Client: I have a nanobody design against a four-helix bundle protein from Flavisolibacter.

Target: MPIQPAYKTLDVYYLSKRLVVACYELTHDLPPEEKTNLVQYIRNAGVTVHLNIAQGGFFKKKKKRKQFIKTVKNALVVLDTAVQVLIEVKLVPTEKASELRELASACYTFFDDLKKQK

Starting nanobody: DVQLVESGGGLVQPGGSLRLSCAASGRIDSSTAFGWFRQAPGKAREFVVAIISLNVTYDAVSLEGRFTISRDNAKNTVYLQINSLRPEDTAVYYCASLKLRPYKSSSDEDNYDYWGQGTLVTVSS

Predicted starting complex, target first:
Amino acid sequence: MPIQPAYKTLDVYYLSKRLVVACYELTHDLPPEEKTNLVQYIRNAGVTVHLNIAQGGFFKKKKKRKQFIKTVKNALVVLDTAVQVLIEVKLVPTEKASELRELASACYTFFDDLKKQK
Amino acid sequence: DVQLVESGGGLVQPGGSLRLSCAASGRIDSSTAFGWFRQAPGKAREFVVAIISLNVTYDAVSLEGRFTISRDNAKNTVYLQINSLRPEDTAVYYCASLKLRPYKSSSDEDNYDYWGQGTLVTVSS
């Protein structure tokens, strides 16, 4: 039976879902030797972002959300760093990674601006 | 502040297609999301589709994917493409905008700060 919780209507849920898809798209054509390396790091980070946004959205209390938000931010740093490695070792051109990096930046900015939201 | 002006409404035949435009101006940045809502005669206004970032979009499931939102940042214009029009799609269509916030939804009209005046779409029966 599918869960129908309110977190599936949140904008950050849809944003992070697209981010996960972008992680898979970027890593789809990488050489086989990267399957247990950069592919795994990038895909795991993207999935971690999405899953923790969903978990944080399930709870209404700010205190319970805090750890999930921290995990999201940490995963976004891992993701950005791993994608930069792909670019620097010339496994993907900078332009191919642009959507993923823009999505990651948008996700990070959402949570970095929380102190400005009431 | 954001100003929104819809256009492109009119009378169309069932099965046809229509593209609505929403000219946006004012304080628009990467945290600005846009949505389309519609209000049929005698009914509550309902969510149609939203665009929230970098072509990230979602729609009301009941509309069966017939409604597509897009934006052209160079023209500051948001579009609604309506396909396979049906008589029940007759409504005033509203463009609206909001500032994205964590743990809020662009499908909830109460989260929207700015609204256009609406454009009427009539589908003949």
């Amino acid at each position: 039976m599918p869960i129908q919780p309110a977190y599936k209507t949140l904008d950050v849920y849809y944003l992070s879902k697209r981010l996960v898809v972008a992680c898979y798209e970027l890593t789809h054509d990488l050489p086989p030797e990267e399957k247990t390396n950069l592919v795994q790091y990038i895909r795991n980070a993207g999935v971690t972002v999405h899953l923790n946004i969903a978990q944080g959205g399930f709870f209404k209390k700010k205190k319970k959300r805090k750890q999930f938000i921290k995990t999201v931010k940490n995963a976004l740093v891992v993701l950005d760093t791993a994608v930069q490695v792909l670019i620097e070792v010339k496994l993907v051109p900078t332009e191919k990674a642009s959507e993923l990096r823009e999505l990651a930046s948008a996700c990070y900015t959402f949570f970095d601006d929380l102190k400005k939201q009431k | 502040d954001v100003q929104l002006v819809e256009s492109g409404g009119g009378l169309v035949q069932p099965g046809g297609s229509l593209r609505l435009s929403c000219a946006a101006s004012g304080r628009i940045d990467s945290s600005t999301a846009f949505g389309w809502f519609r209000q049929a005669p005698g009914k509550a206004r309902e969510f149609v589709v939203a665009i929230i970032s970098l072509n990230v979009t979602y729609d009301a499931v009941s509309l069966e994917g017939r409604f597509t939102i897009s934006r052209d940042n160079a023209k500051n214009t948001v579009y609604l493409q309506i396909n396979s029009l049906r008589p029940e799609d007759t409504a005033v269509y509203y463009c609206a905008s909001l500032k994205l916030r964590p743990y809020k939804s662009s499908s909830d009209e109460d989260n929207y700060d700015y609204w256009g005046q609406g454009t009427l779409v009539t589908v003949s029966s």

How does it sit?

Consultant: Every structure and outcome here is a computed prediction, with no binding measurement behind it. Numbering runs sequentially along each chain, not by an antibody scheme.

In CDR2, Ile52 touches target Asp11, Val56 lies against target Tyr14, Leu15 and Arg18, and Tyr58 hydrogen-bonds to Asp11. In CDR3, Leu100 and Pro102 rest on target Phe110, Arg101 reaches target Gln117, and Tyr103 sits among several helical residues. The binder's Lys104, Ser105 and Ser106 then hydrogen-bond along target Thr9 and Asp11.

Client: Binder Tyr103 touches target Leu10, Gly56, Gly57, Arg65, Ile69 and Phe111. Could Tyr103Trp boost affinity?

Consultant: Yes, a large boost is predicted. Tryptophan trades Leu10 for target Val12 and keeps the rest, while binder Arg101 leaves Gln117. Glycines leave room on a helix surface, which the broader ring probably fills better. This variant becomes the incumbent, the design to beat.

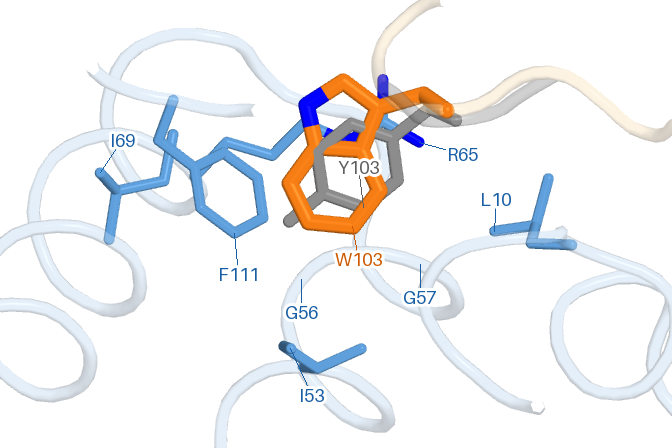
Tyr103Trp near target Gly56, Gly57, Ile69 and Phe111, with the old side chain gray, the new one orange and target residues blue. The close-ups each come from a single predicted structure, whose polar contacts are dashed; the text goes by what most predictions agree on, which may be fewer bonds.

Client: Tyr58 hydrogen-bonds to target Asp11 and touches Tyr14, while Lys104 pairs backbones with Asp11. Characterise the outcome of Tyr58Ile/Lys104Asp.

Consultant: Predicted binding is impaired, so the incumbent stays. Ile58 touches target Asp11, Tyr14 and Leu15, but both hydrogen bonds vanish and CDR2's contacts shift. Isoleucine lacks the hydroxyl, and Asp104, which only grazes the target, may be repelled by Asp11.

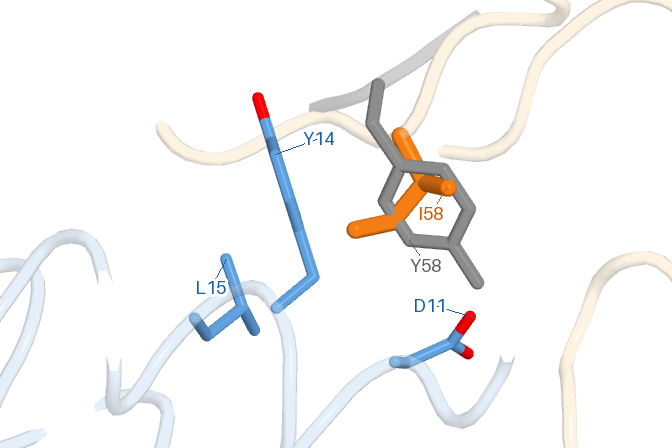
Tyr58Ile near target Asp11, Tyr14 and Leu15, with the old binder laid onto the new pose.

Client: Leu100 contacts target Asp11 and Phe110, and Ser106 hydrogen-bonds to Asp11 through backbone and side chain. Does Leu100His/Ser106Tyr make a weaker binder?

Consultant: Yes, far weaker in the prediction, and it is dropped. No reliable pose emerges, so the cause is uncertain. Tyrosine may be too bulky for serine's place, or histidine may suit Phe110 poorly.

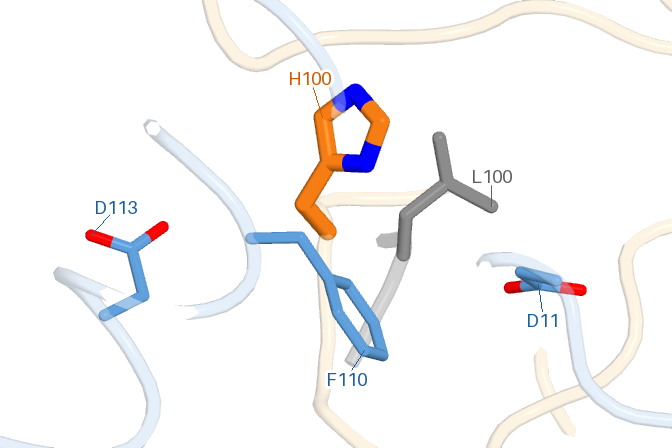
Leu100His with target Asp11, Phe110 and Asp113.

Client: Besides Leu100 on target Asp11 and Phe110, Pro102 lies against target Phe110 and Leu114. Tell me whether Leu100Ala/Pro102Gly binds better or worse than the incumbent.

Consultant: Better, by prediction, and both changes carry forward. Ala100 still touches Phe110, and Gly102 forms a backbone-to-backbone hydrogen bond with it. Binder Tyr58 also settles against Asp11, and Ser105 against target Leu10. Smaller residues may let the loop approach more closely, and glycine has the backbone NH that proline lacks, though neither change is tested alone.

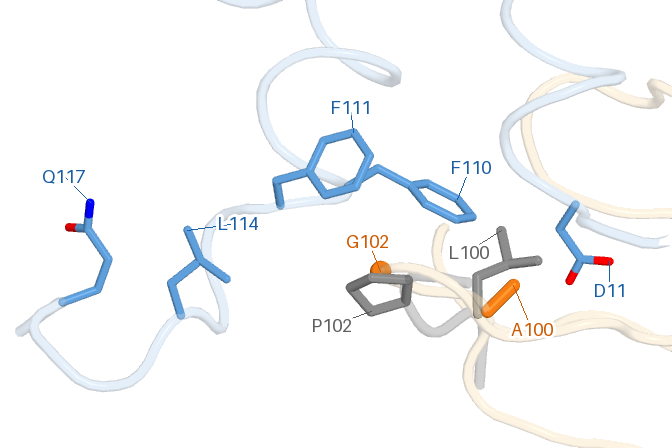
Leu100Ala/Pro102Gly near target Asp11, Phe110, Phe111 and Leu114.

Client: Ala100 touches target Phe110, and Trp103's pocket now includes target Leu10 and Ile53. Would Ala100Pro/Trp103Tyr help or hurt?

Consultant: It is predicted to hurt, so neither is kept. Pro100 still touches Phe110. Tyr103 keeps tryptophan's neighbours and adds a hydrogen bond to target Ile53's backbone, while binder Ser105 loses its packing on target Thr9. The earlier comparison suggests the smaller ring fills the pocket less well, but proline may contribute.

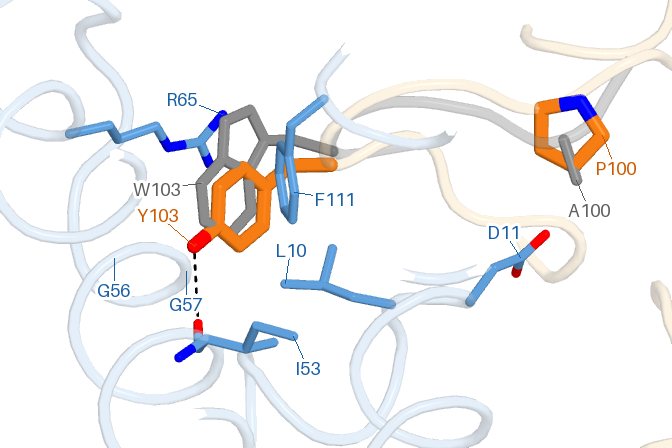
Ala100Pro/Trp103Tyr among target Leu10, Asp11, Ile53, Gly57 and Phe111.

Client: Binder Ser53 only brushes target Leu15 and Phe110. Could Ser53Ile strengthen binding?

Consultant: No, predicted binding stays level, and serine remains. Isoleucine reaches target Leu15 and Ala106, a reasonable hydrophobic match that apparently adds little.

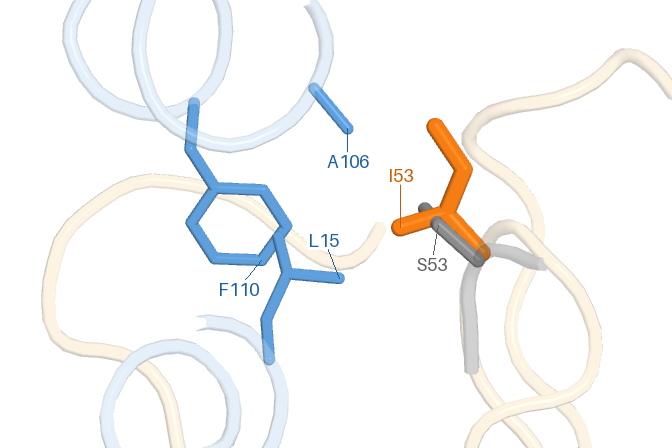
Ser53Ile beside target Leu15, Ala106 and Phe110.

Client: Ser105 hydrogen-bonds to target Thr9's backbone and touches Thr9 and Leu10; Ser107 hardly meets Thr9. Characterise Ser105Asn/Ser107Glu.

Consultant: Binding is predicted to be severely impaired, and the incumbent stands. Asn105 retains the packing and Glu107 rests on Thr9, but the hydrogen bond disappears. Serine's short hydroxyl probably fits a geometry asparagine cannot match; the added negative charge near target Asp11 may also cost something.

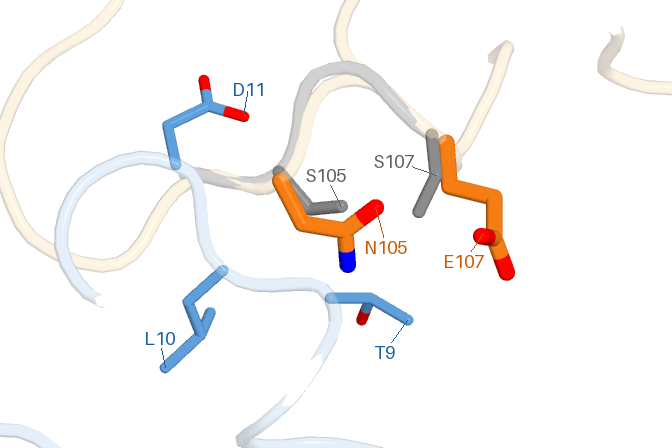
Ser105Asn/Ser107Glu beside target Thr9, Leu10 and Asp11.

Client: Leu54 lies on target Glu102 and Leu103, and Ser107 skims target Thr9. I wonder whether Leu54Phe/Ser107Ala weakens binding.

Consultant: Not weaker, just equivalent in the prediction, so it is set aside. Phe54 adds target Leu15 and Ala106, but binder Val56 loses Leu15 and Tyr58 packs less against Asp11, perhaps cancelling the gain. Ala107 stays marginal.

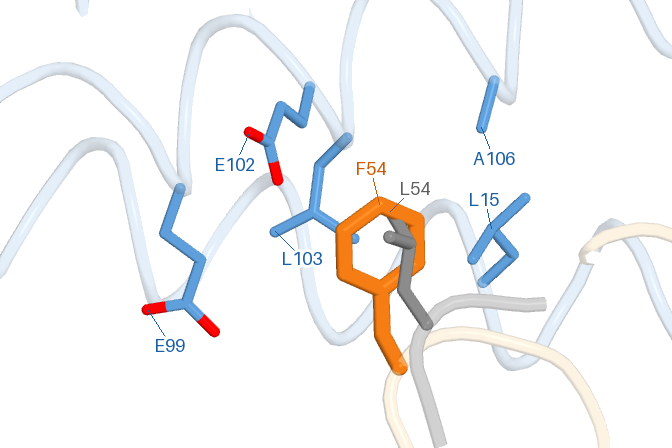
Leu54Phe near target Leu15, Glu102, Leu103 and Ala106.

Client: Gly102 pairs backbones with target Phe110, and Trp103 occupies the pocket by target Gly56 and Gly57. Is Gly102Arg/Trp103Tyr better or worse than the incumbent?

Consultant: Much worse, as modelled, and it is discarded. Arg102 loses the backbone bond and meets target Asp113, while Tyr103 leaves the pocket for target Phe59 and Leu114. Ala100 also comes off Phe110. Tyrosine stays in the pocket in earlier designs, so arginine's bulk plausibly displaces the loop.

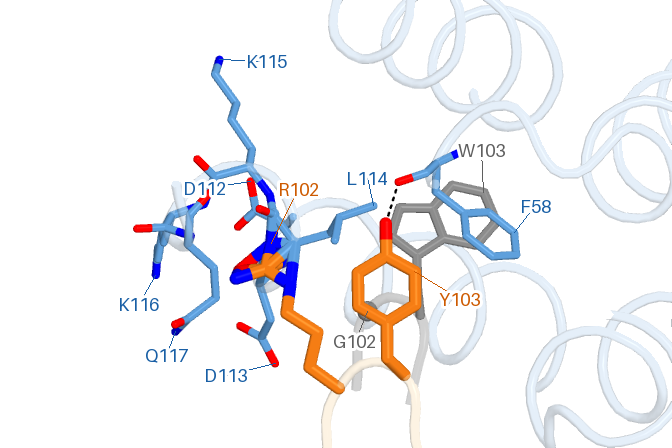
Gly102Arg/Trp103Tyr with target Phe58, Asp113, Leu114 and Gln117.

Client: Leu98 has no steady target contact, and Ser107 only grazes target Thr9. Would Leu98Lys/Ser107Ala help or hurt?

Consultant: It is predicted to help, and both changes enter the incumbent. Lys98 forms a salt bridge with target Asp11, adding a positive partner to a carboxylate already held by hydrogen bonds. That is the likelier cause, since Ala107 still barely reaches Thr9, although lysine is not tested alone.

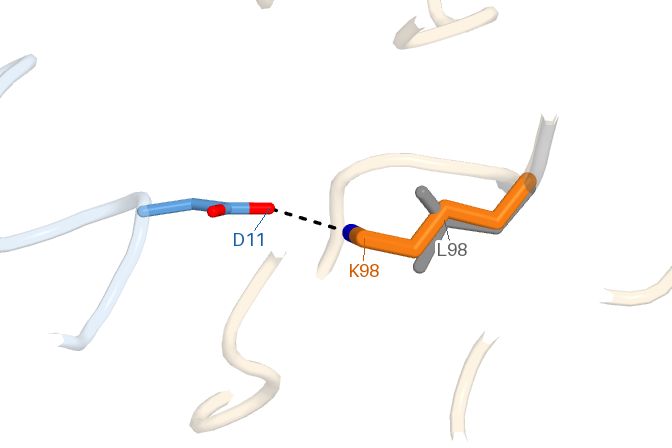
Leu98Lys beside target Asp11.

Client: Neither Asn55 nor Lys99 contacts the target consistently. Could Asn55Gly/Lys99Pro raise affinity?

Consultant: No, computed binding stays level, and the incumbent is retained. Neither replacement engages the target, and any effect on loop flexibility does not show in the outcome.

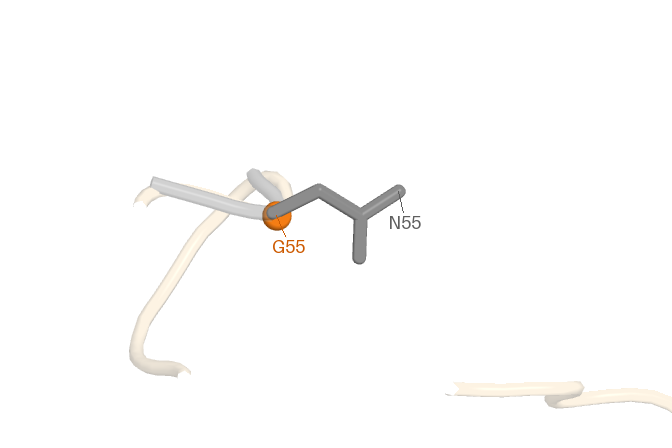
Asn55Gly, with no target residue close enough to draw.

Client: Gly102 has its backbone bond to target Phe110, and Ala107 skirts target Thr9. Characterise Gly102Trp/Ala107Gln.

Consultant: Predicted binding is greatly impaired, so both are dropped. Trp102 bonds to target Val12's backbone instead and touches target Val12, Leu15, Ala106, Cys107 and Phe110; Gln107 makes only glancing contact. Meanwhile Tyr58 loses a hydrogen bond to target Thr9's backbone, Ala100 leaves Phe110, and Trp103 leaves Leu10. The new ring seems to win its contacts by unseating its neighbours.

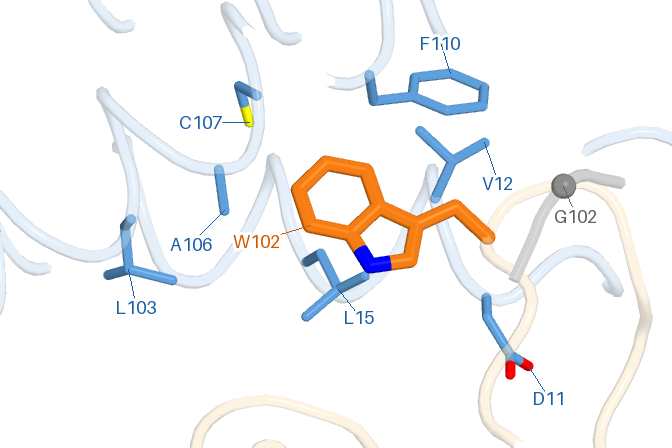
Gly102Trp near target Val12, Leu15, Ala106 and Phe110, with the old binder laid onto the new pose.

Client: Ser53 brushes target Leu15 and Phe110, while Lys99 has no regular partner. Might Ser53Ile/Lys99Pro make a weaker binder?

Consultant: Not weaker; the prediction is about equal, and nothing carries forward. Binder Ile53 contacts target Leu15, Ala106 and Phe110, Pro99 stays uninvolved, and Trp103 loses target Leu10. The extra packing again brings no net benefit.

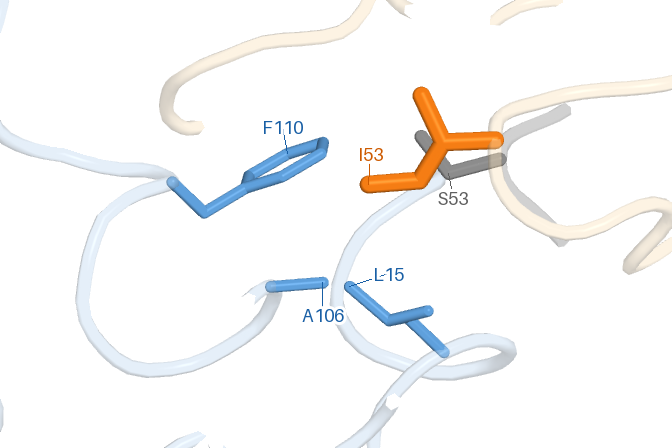
Ser53Ile against target Leu15, Ala106 and Phe110.

Client: With Ser53 at the edge of that patch and Asn111 making no steady contact, is Ser53Ile/Asn111Asp better or worse than the incumbent?

Consultant: Neither; modelled binding looks about equal, so the incumbent stays. Isoleucine covers the same patch, and Asp111 finds no partner. Packing on target Thr9 passes from binder Ser105 to Ala107, apparently an even exchange.

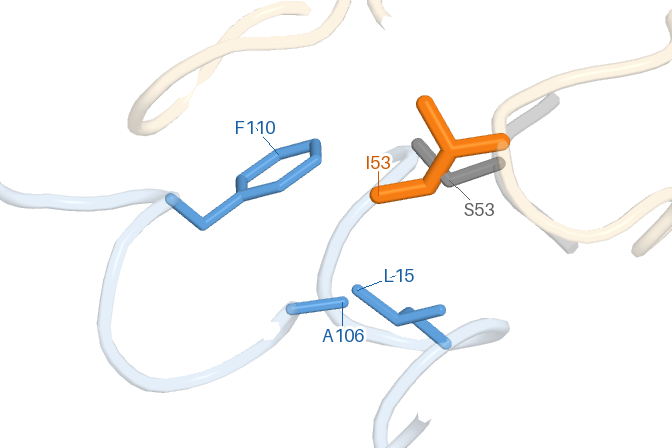
Ser53Ile with target Leu15, Ala106 and Phe110.

Client: Ser53 lightly touches target Leu15 and Phe110, and Gly102 pairs with Phe110's backbone. Would Ser53Asp/Gly102Arg help or hurt?

Consultant: It is predicted to hurt badly and is not kept. Asp53 only skims target Leu15 and Ala106, a poor setting for a charge. Arg102 touches target Phe110 and Phe111 and hydrogen-bonds to Phe110's backbone, but the backbone-to-backbone pairing is gone. Tyr58, Trp103 and Ser105 each lose some packing. Crowding at binder position 102 fits again, though it is never isolated.

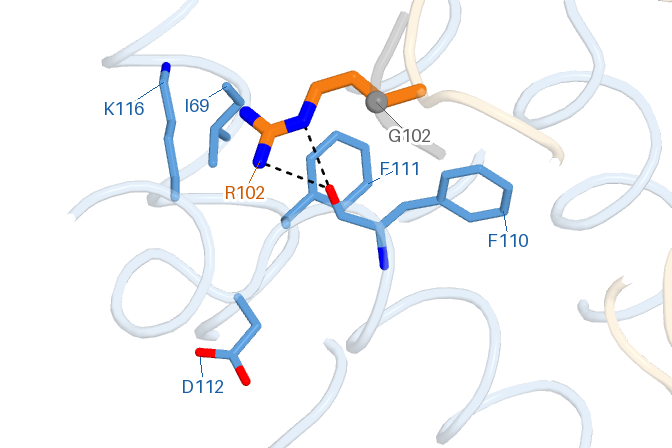
Gly102Arg near target Ile69, Phe110, Phe111 and Asp112.

Client: Asn55 and Tyr112 both lack steady target contacts. Could Asn55Gly/Tyr112Met boost binding?

Consultant: No, it is expected to stay level, and the incumbent holds. Neither new residue engages the target. Tyr58 loses its packing against target Asp11, with no evident penalty.

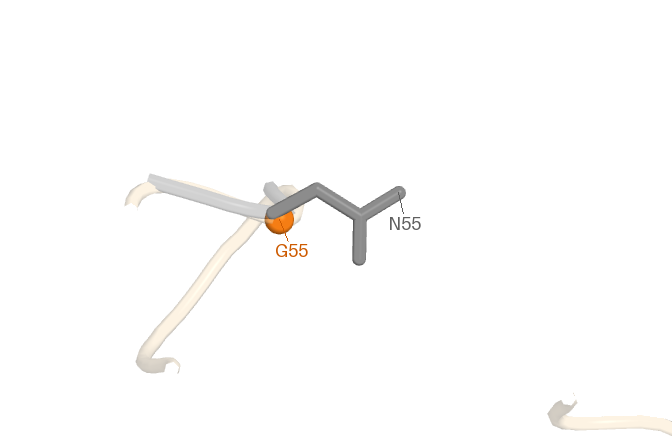
Asn55Gly, with no target residue within drawing range.

Client: Asn111, like Tyr112, has no lasting contact with the target. Characterise Asn111Asp/Tyr112Met.

Consultant: Predicted binding is essentially unchanged, so neither is adopted. Tyr58 again packs less on target Asp11, but both replacements stay off the interface, which probably explains the tolerance.

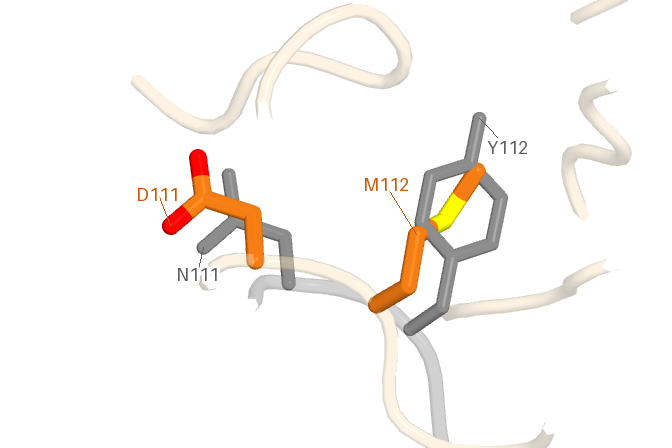
Asn111Asp/Tyr112Met, with no target residue near enough to show.

Client: In this incumbent, Ser53 still only grazes target Leu15 and Phe110. Does Ser53Ile alone weaken binding?

Consultant: Not weaker, just equivalent by prediction, and serine stays. Isoleucine rests on both residues, but the contacts do not explain why that earns nothing.

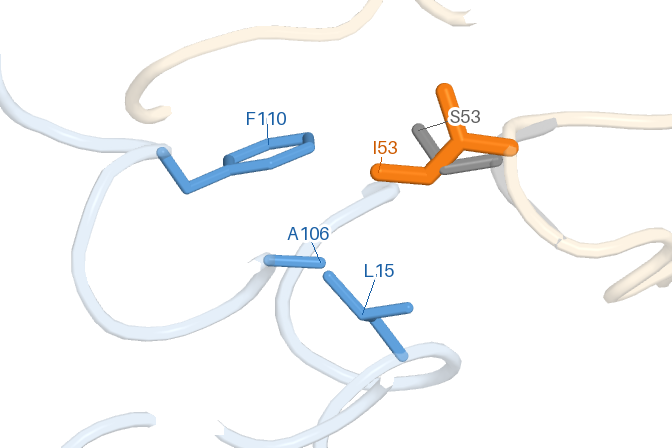
Ser53Ile near target Leu15, Ala106 and Phe110.

Client: Which design is best overall?

Consultant: The one carrying Leu98Lys/Leu100Ala/Pro102Gly/Tyr103Trp/Ser107Ala. Its interface is modelled with confidence, and it is predicted to bind far better than the start.

Final nanobody: DVQLVESGGGLVQPGGSLRLSCAASGRIDSSTAFGWFRQAPGKAREFVVAIISLNVTYDAVSLEGRFTISRDNAKNTVYLQINSLRPEDTAVYYCASKKARGWKSSADEDNYDYWGQGTLVTVSS

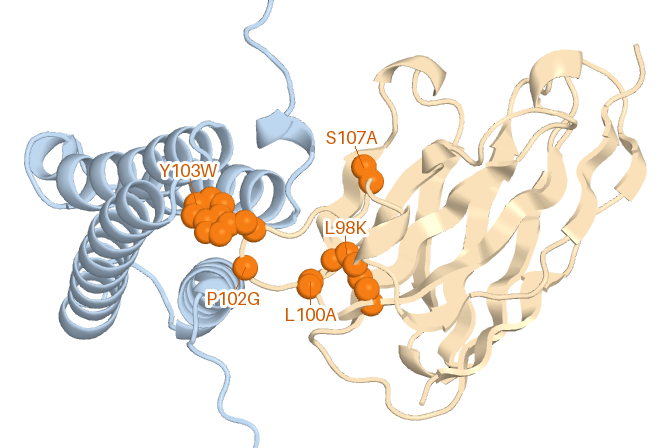
The whole final complex, with the target pale blue, the binder pale orange and side chains that differ from the start as orange spheres.

Client: What does this target want from a binder?

Consultant: The predictions favor a broad aromatic ring, tryptophan at binder position 103, in the pocket formed by target Leu10, Val12, Ile53, Gly56, Gly57, Arg65, Ile69 and Phe111. Just before it they favor small residues, with Ala100 against target Phe110 and Gly102 pairing with its backbone.

They also favor polar partners around target Thr9 and Asp11: Lys98's positive charge, the hydroxyls of Tyr58, Ser105 and Ser106, and Lys104's backbone. Binder Ile52, Leu54 and Val56 supply hydrophobic packing alongside, but extra bulk at 53 or 54 brings no predicted gain, and the changes tried at 55, 99, 111 and 112 look neutral.

The predictions argue against bulky residues at binder position 102, against replacing the hydroxyl-bearing residues that hold Thr9 and Asp11, and probably against acidic residues near Asp11. Those warnings come from paired changes, so individual blame is inferred. Throughout, new contacts do not appear to compensate for disturbing the pocket or that hydrogen-bond network.